# Nanobody variants against a bacterial four-helix bundle

## The starting interface

The target was a bacterial four-helix bundle protein, and the binder a 126-residue nanobody.

Target sequence: MRKAPELEDRLVDFAVRILKVVEALPNTKAGNHIGSQLVRAGTSPAPNYGEAQSAESKKDFVHKMKIALKELRETYVWLRIIERKPLCPPDKTKDILRECDELIAIFVASIKTAEGR

Starting design: QVQLQESGGGLVMTGGSLRLSCAVSGRTFSSYIVAWFRQAPGKEREFVSGMSAGRGTTYSADSVKDRFTISRDKTKNTVYLQMNSLKPEDTAVYYCAARPLGGYGSPTSYESYDYWGQGTQVTVSS

Predicted structure:
């Protein structure tokens, strides 16, 4: 059975771009703290979505999708902090912020329709 | 929400061509898979061809993959189905449908689609 395979790959690409942002952060208390948080939060949506595709039920699917969404929302907040401080050149965060917002919208819509709305 | 409007159906002779259009309303076009289904009299809706809005990955049923091509115009939020070498067996009401990119269930199953157009009739005469 054929599916549209692109979302998992898109989340992997997002995780890679998050790691590149982390590499650009300064070696300071703020840079190191936020970098540690971004590595965890920004890379976890991909494996959580991968697990959701193997969910045993619709309820399990929704649960795993909500975990990924939570991590995307946290990632968005850290990226906005990096932008506003700033902690790296602005051209490093503009496009990744847009992509993060689009990924959030995808997960919101996917959860909503799976819950029957 | 998402609203879909099909156009381009009509009567055509065997071997002819038609191009169907599906106008998609909504600012989150990049968040959906858009697909064409068809329903012949007395039959269930069957998957024809679909396209993800992000990377534009396409999928087509084996029975049409050499004759039908799905494409899109992102600036107009419109998805197209180019139908060539039409056969009487292609006679059906063609529906445009949409579902979220990360939705539950197979993207070839009509039950996984939440939004539907009203349909456009395609009739292929001998």
């Amino acid at each position: 059975m054929r599916k549209a395979p692109e979302l998992e790959d898109r989340l992997v690409d997002f995780a890679v771009r998050i790691l590149k942002v982390v590499e650009a952060l300064p070696n300071t208390k703020a840079g190191n703290h936020i970098g540690s948080q971004l590595v965890r939060a920004g890379t976890s949506p991909a494996p959580n979505y991968g697990e959701a595709q193997s969910a045993e039920s619709k309820k399990d699917f929704v649960h795993k999708m909500k975990i990924a969404l939570k991590e995307l929302r946290e990632t968005y907040v850290w990226l906005r902090i990096i932008e506003r401080k700033p902690l790296c050149p602005p051209d490093k965060t503009k496009d990744i912020l847009r992509e993060c917002d689009e990924l959030i919208a995808i997960f919101v819509a996917s959860i909503k329709t799976a819950e029957g709305r | 929400q998402v609203q879909l409007q099909e156009s381009g159906g009509g009567l055509v002779m065997t071997g002819g061509s038609l191009r169907l259009s599906c106008a998609v309303s909504g600012r989150t076009f990049s968040s959906y898979i858009v697909a064409w289904f068809r329903q012949a009299p007395g039959k269930e809706r069957e998957f024809v061809s679909g396209m993800s809005a992000g990377r534009g990955t396409t999928y087509s049923a084996d029975s049409v993959k050499d004759r039908f091509t799905i494409s899109r115009d992102k600036t107009k939020n419109t998805v197209y189905l180019q139908m060539n070498s039409l056969k009487p067996e292609d006679t059906a009401v063609y529906y445009c449908a949409a579902r979220p990119l990360g939705g539950y269930g197979s993207p070839t199953s009509y039950e996984s689609y939440d939004y539907w157009g009203q349909g456009t009739q395609v009739t292929v005469s001998s």

Every structure and binding outcome described here was computed, and none was measured. Residues are numbered sequentially along each chain, not by an antibody convention.

The starting design sat on the target through CDR2 and CDR3. In CDR2, S52 and R55 hydrogen-bonded to target E6, R55 formed a salt bridge with target D9, and Y59 rested on target A4. In CDR3, P100 lay against target A109, S110 and T113, and L101 against target E6 and I106. The G102 backbone hydrogen-bonded to target S110, Y104 met target K58 and F61, and D114 touched target T113. Each variant was made from the running best and compared with it.

## CDR2 and the target's N-terminus

Y59F was predicted to bind better and became the running best. Without its hydroxyl, the ring shifted from target A4 to P5, while binder S52, T57 and Y104 gained packing on target E6, P5 and S57, respectively. A nonpolar aromatic ring plausibly suited the proline's hydrocarbon surface.

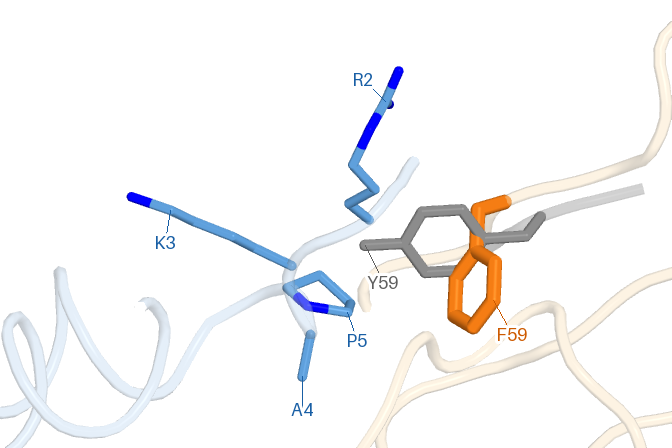
Y59F beside target R2, K3, A4 and P5, with the old side chain in gray, the new one in orange and target residues in blue. Only one of the repeated predictions is pictured each time, with dashes for its possible hydrogen bonds; the discussion ignores those that don't recur across predictions.

When F59I was applied, predicted binding weakened. Isoleucine kept no stable contact with the target, and binder T57 lost target P5, as did binder P107 its contacts with target K3 and A4. Hydrophobicity alone seemed insufficient without the ring's reach and flat face.

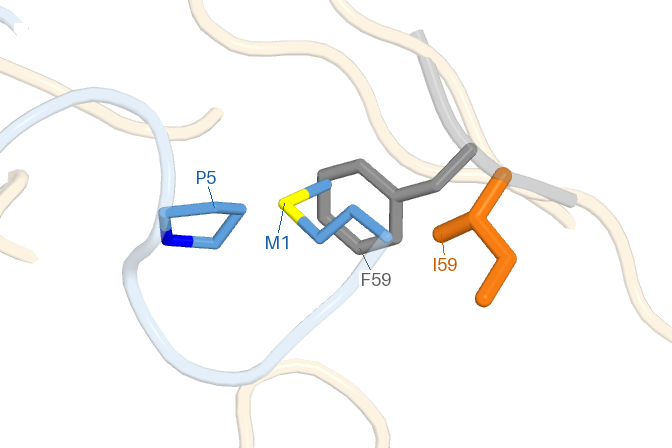
F59I beside target M1 and P5.

## CDR3 and CDR2 across the helical face

With Y104S/G105R, the binder was predicted to bind far less tightly, and no reliable pose emerged. Y104 had packed against target S57, K58 and F61 and hydrogen-bonded to the K58 backbone, whereas G105 had made no lasting contact. Losing the ring or crowding the loop with arginine could each have been responsible.

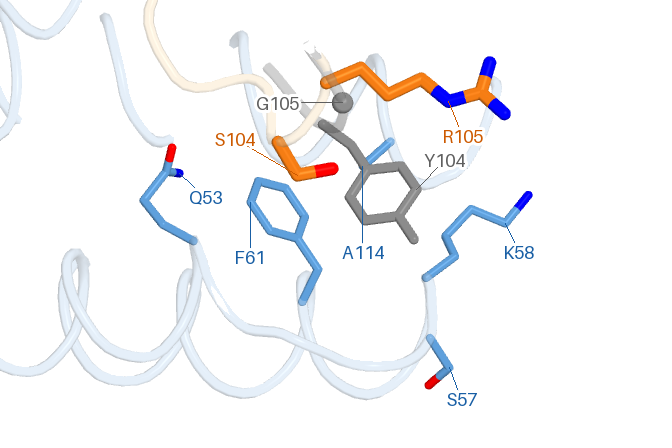
Y104S/G105R near target S57, K58 and F61.

Modelled binding dropped sharply with L101V. Leucine had bridged target E6 and I106, but valine touched only target L7. Binder Y104 also lost its hydrogen bond to the target K58 backbone, and P107 left target A4. The shorter, branched side chain probably filled the space between the helices poorly.

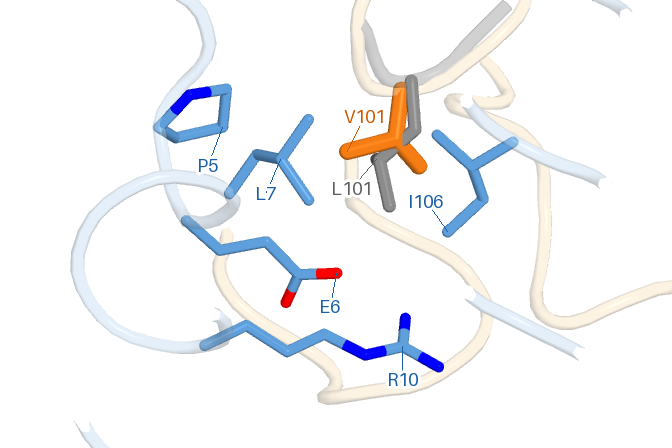
L101V among target E6, L7, R10 and I106.

The F59Y/P100N variant was predicted to be a much poorer binder. The restored tyrosine lay on target M1 instead of P5, and binder T57 and P107 lost their contacts with the target's N-terminus. N100 kept target A109 and hydrogen-bonded to T113, but gave up proline's packing on target S110 and T113. Because tyrosine alone had already fared worse than phenylalanine, the decline could not be assigned wholly to P100N.

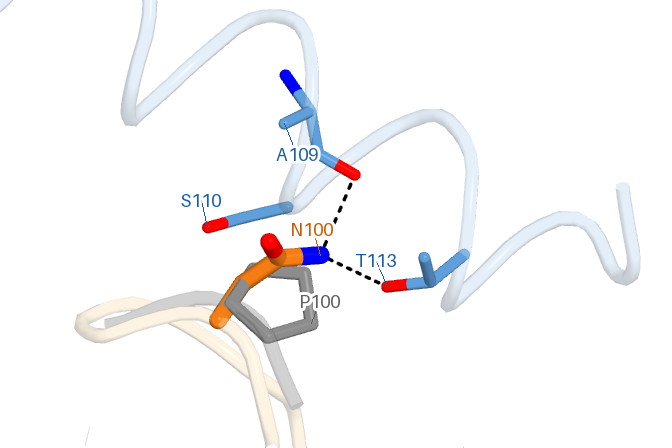
P100N beside target A109, S110 and T113.

For Y32D/T57D, the computed result was far worse binding, with no dependable placement on the target. Y32 had only grazed target A109, and T57 had rested on target P5. An aspartate at 57 may have been repelled by nearby target E6, although neither mutation was tested alone.

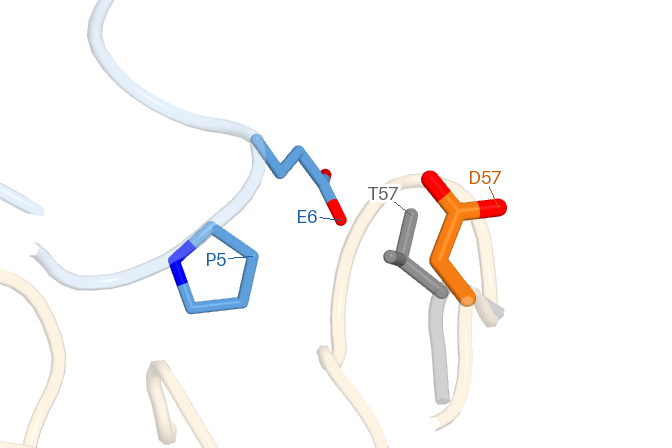
T57D, laid onto the earlier design's pose, beside target P5 and E6.

On applying Y104W, binding was expected to remain about the same, and the mutation was not kept. Tryptophan covered target S57, K58 and F61 as tyrosine had. The hydrogen bond to the K58 backbone disappeared, while binder S30 gained a backbone hydrogen bond to target R10. This patch apparently accepted either large aromatic ring.

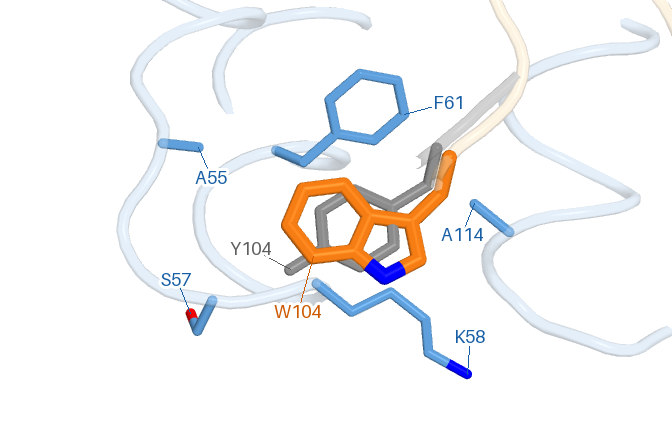
Y104W against target S57, K58 and F61.

With L101R, the binder was predicted to hold the target much more weakly, and the complex could not be modelled with confidence. In place of leucine's packing on target E6 and I106, a long, charged side chain would have entered a largely nonpolar space near target R10. Together with valine, this suggested that both shape and hydrophobicity mattered.

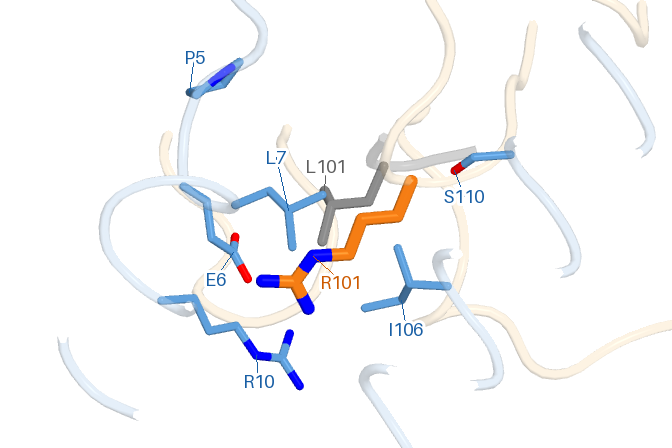
L101R, laid onto the earlier design's pose, among target E6, L7, R10 and I106.

G54S lowered modelled binding. Glycine had only brushed target E6, and serine added a hydrogen bond to target R10, but binder F59 and P107 lost target P5 and A4, respectively. The new bond may have come at the cost of a shifted loop.

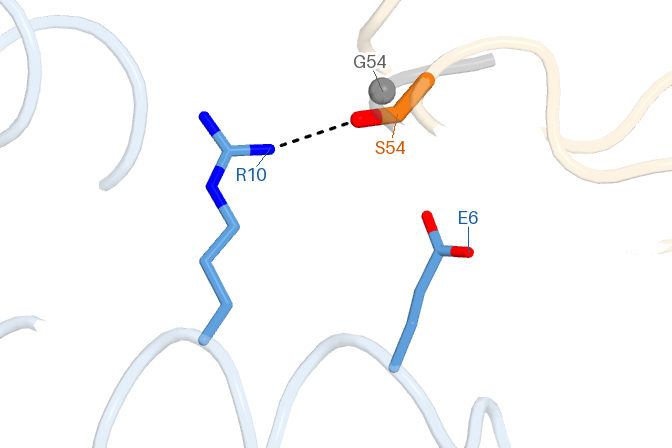
G54S beside target E6 and R10.

The F59R variant was also predicted to be a poorer binder. Arginine reached target M1 instead of P5, while binder S52, T57 and P107 lost packing on target E6, P5 and K3, respectively. Phenylalanine had thus outperformed tyrosine, isoleucine and arginine, consistent with a preference for a flat, nonpolar side chain.

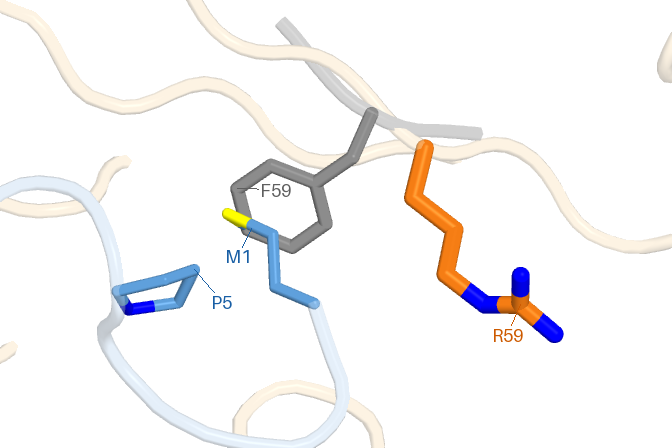
F59R beside target M1 and P5.

## CDR1 and the target's C-terminal helix

S31L strengthened predicted binding and was carried forward with F59 as the running best. Serine had scarcely reached target I106, whereas leucine packed against target E102, A105 and I106. The gain probably came from covering nonpolar helix surface that the small polar residue had left exposed.

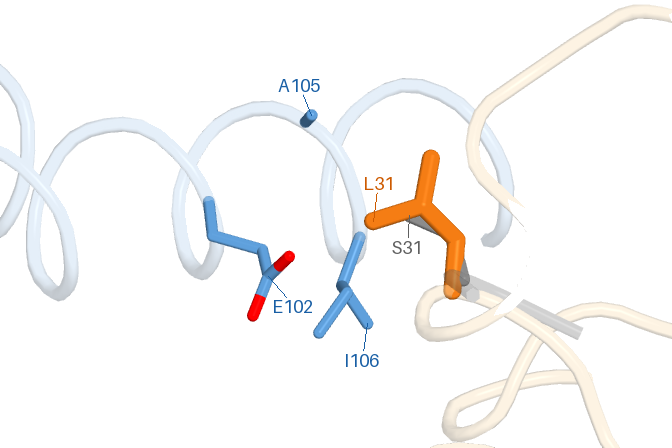
S31L against target E102, A105 and I106.

When T28E/L31V was applied, predicted binding strengthened again, and both mutations were carried forward. Position 28 exchanged a marginal contact with target E102 for one with A105, and valine retained target A105 and I106 but not E102. Binder F59 gained target M1, R55 lost a salt bridge to target D13, and P107 left target R2. These contacts did not clearly explain the gain, and neither mutation could be credited alone.

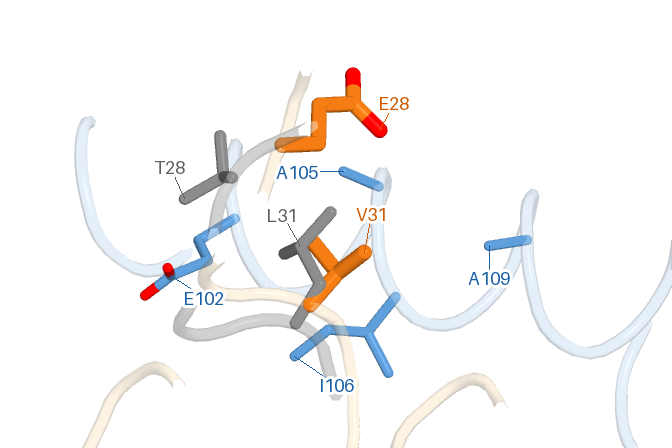
T28E/L31V near target E102, A105, I106 and A109.

## The central contacts of CDR3 and CDR2

With P100M, the binder was expected to bind far less tightly. Methionine kept target A109 and S110 but traded T113 for I106. Binder R55 lost a salt bridge to target E99, T57 lost a hydrogen bond to target E6, and V31 moved from target A105 to E102. New packing by binder I33 and S52 near the target's N-terminus did not compensate. Proline's compact, rigid ring may have held CDR3 in register, which would also fit the variant containing N100.

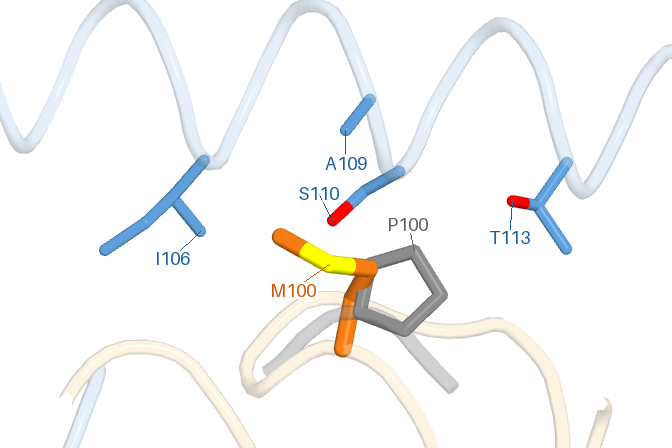
P100M against target I106, A109, S110 and T113.

Modelled binding held roughly steady with T57N, which was not retained. Asparagine preserved threonine's hydrogen bond to target E6 but not its packing there, suggesting that a neutral hydrogen-bond donor was enough.

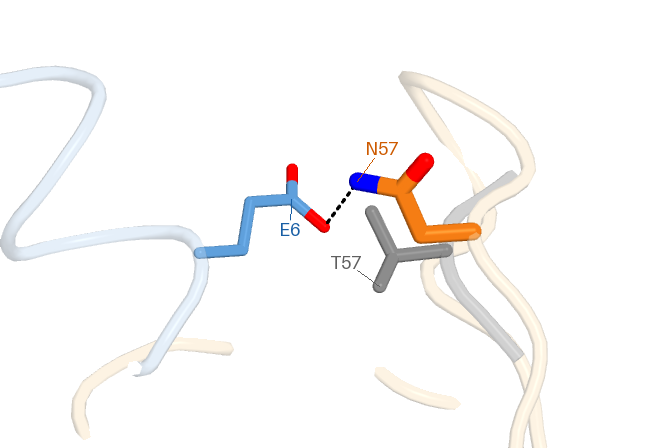
T57N beside target E6.

The G102S variant was predicted to be a severely impaired binder. Serine kept glycine's backbone hydrogen bond to target S110, added another bond to it and touched target Y49. Binder R55 also gained a salt bridge to target D13, and T57 and F59 reached target P5. The added contacts did not account for the decline; the loop may have needed glycine's small size or backbone freedom.

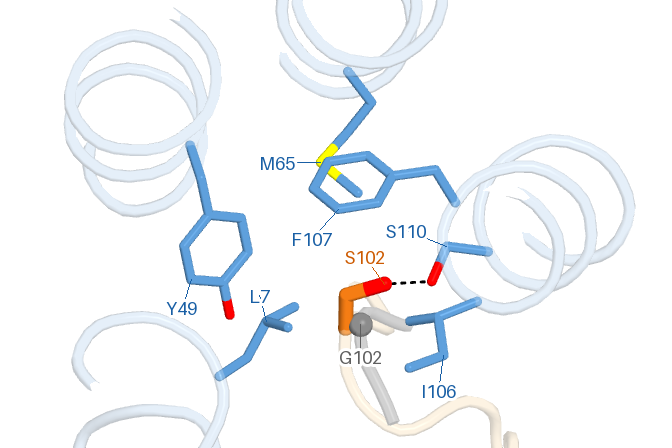
G102S among target L7, Y49, M65, I106 and S110.

S52T left computed binding about unchanged and was not kept. Threonine preserved serine's hydrogen bond to target E6 and also packed against it. Binder F59 gained target P5, while L101 lost target E6. Either small hydroxyl side chain seemed adequate.

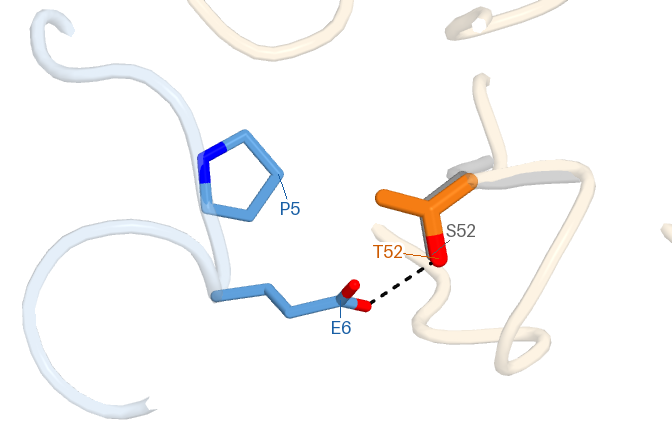
S52T beside target P5 and E6.

## What the target favors

The best design overall was the T28E/L31V variant, which differed from the start by T28E/S31V/Y59F and was predicted to bind far better, with a confidently modelled interface.

Final design: QVQLQESGGGLVMTGGSLRLSCAVSGREFSVYIVAWFRQAPGKEREFVSGMSAGRGTTFSADSVKDRFTISRDKTKNTVYLQMNSLKPEDTAVYYCAARPLGGYGSPTSYESYDYWGQGTQVTVSS

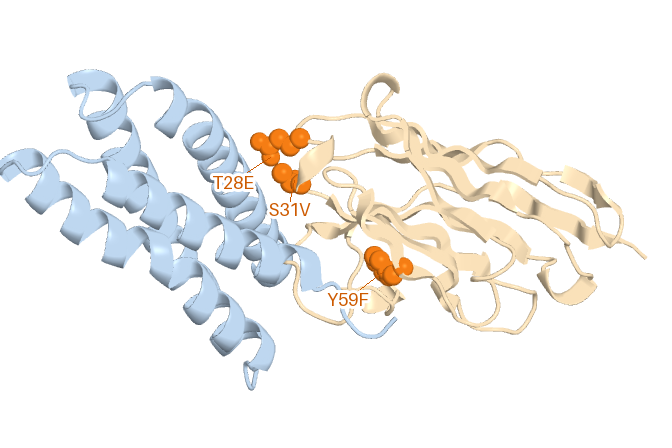
The whole final complex, with the target in pale blue, the binder in pale orange and side chains that differ from the start as orange spheres.

The predictions favored preserving the center of CDR3: proline at 100 against target A109, S110 and T113, leucine at 101 against target E6, L7 and I106, and glycine at 102, whose backbone joined that of G103 in hydrogen-bonding to target S110. Tyrosine or tryptophan at 104 suited target K58 and F61. Around this center, they favored an aliphatic side chain at 31 on target A105 and I106, neutral hydrogen-bond donors at 52 and 57 for target E6, and phenylalanine at 59 beside the target's N-terminus.

The predictions disfavored replacing P100, shortening or charging L101, exchanging F59 for a polar or non-aromatic residue, and putting serine in place of G54 or G102, even where it added a hydrogen bond. Y104S/G105R and Y32D/T57D were disfavored as pairs, with the contribution of each mutation unresolved.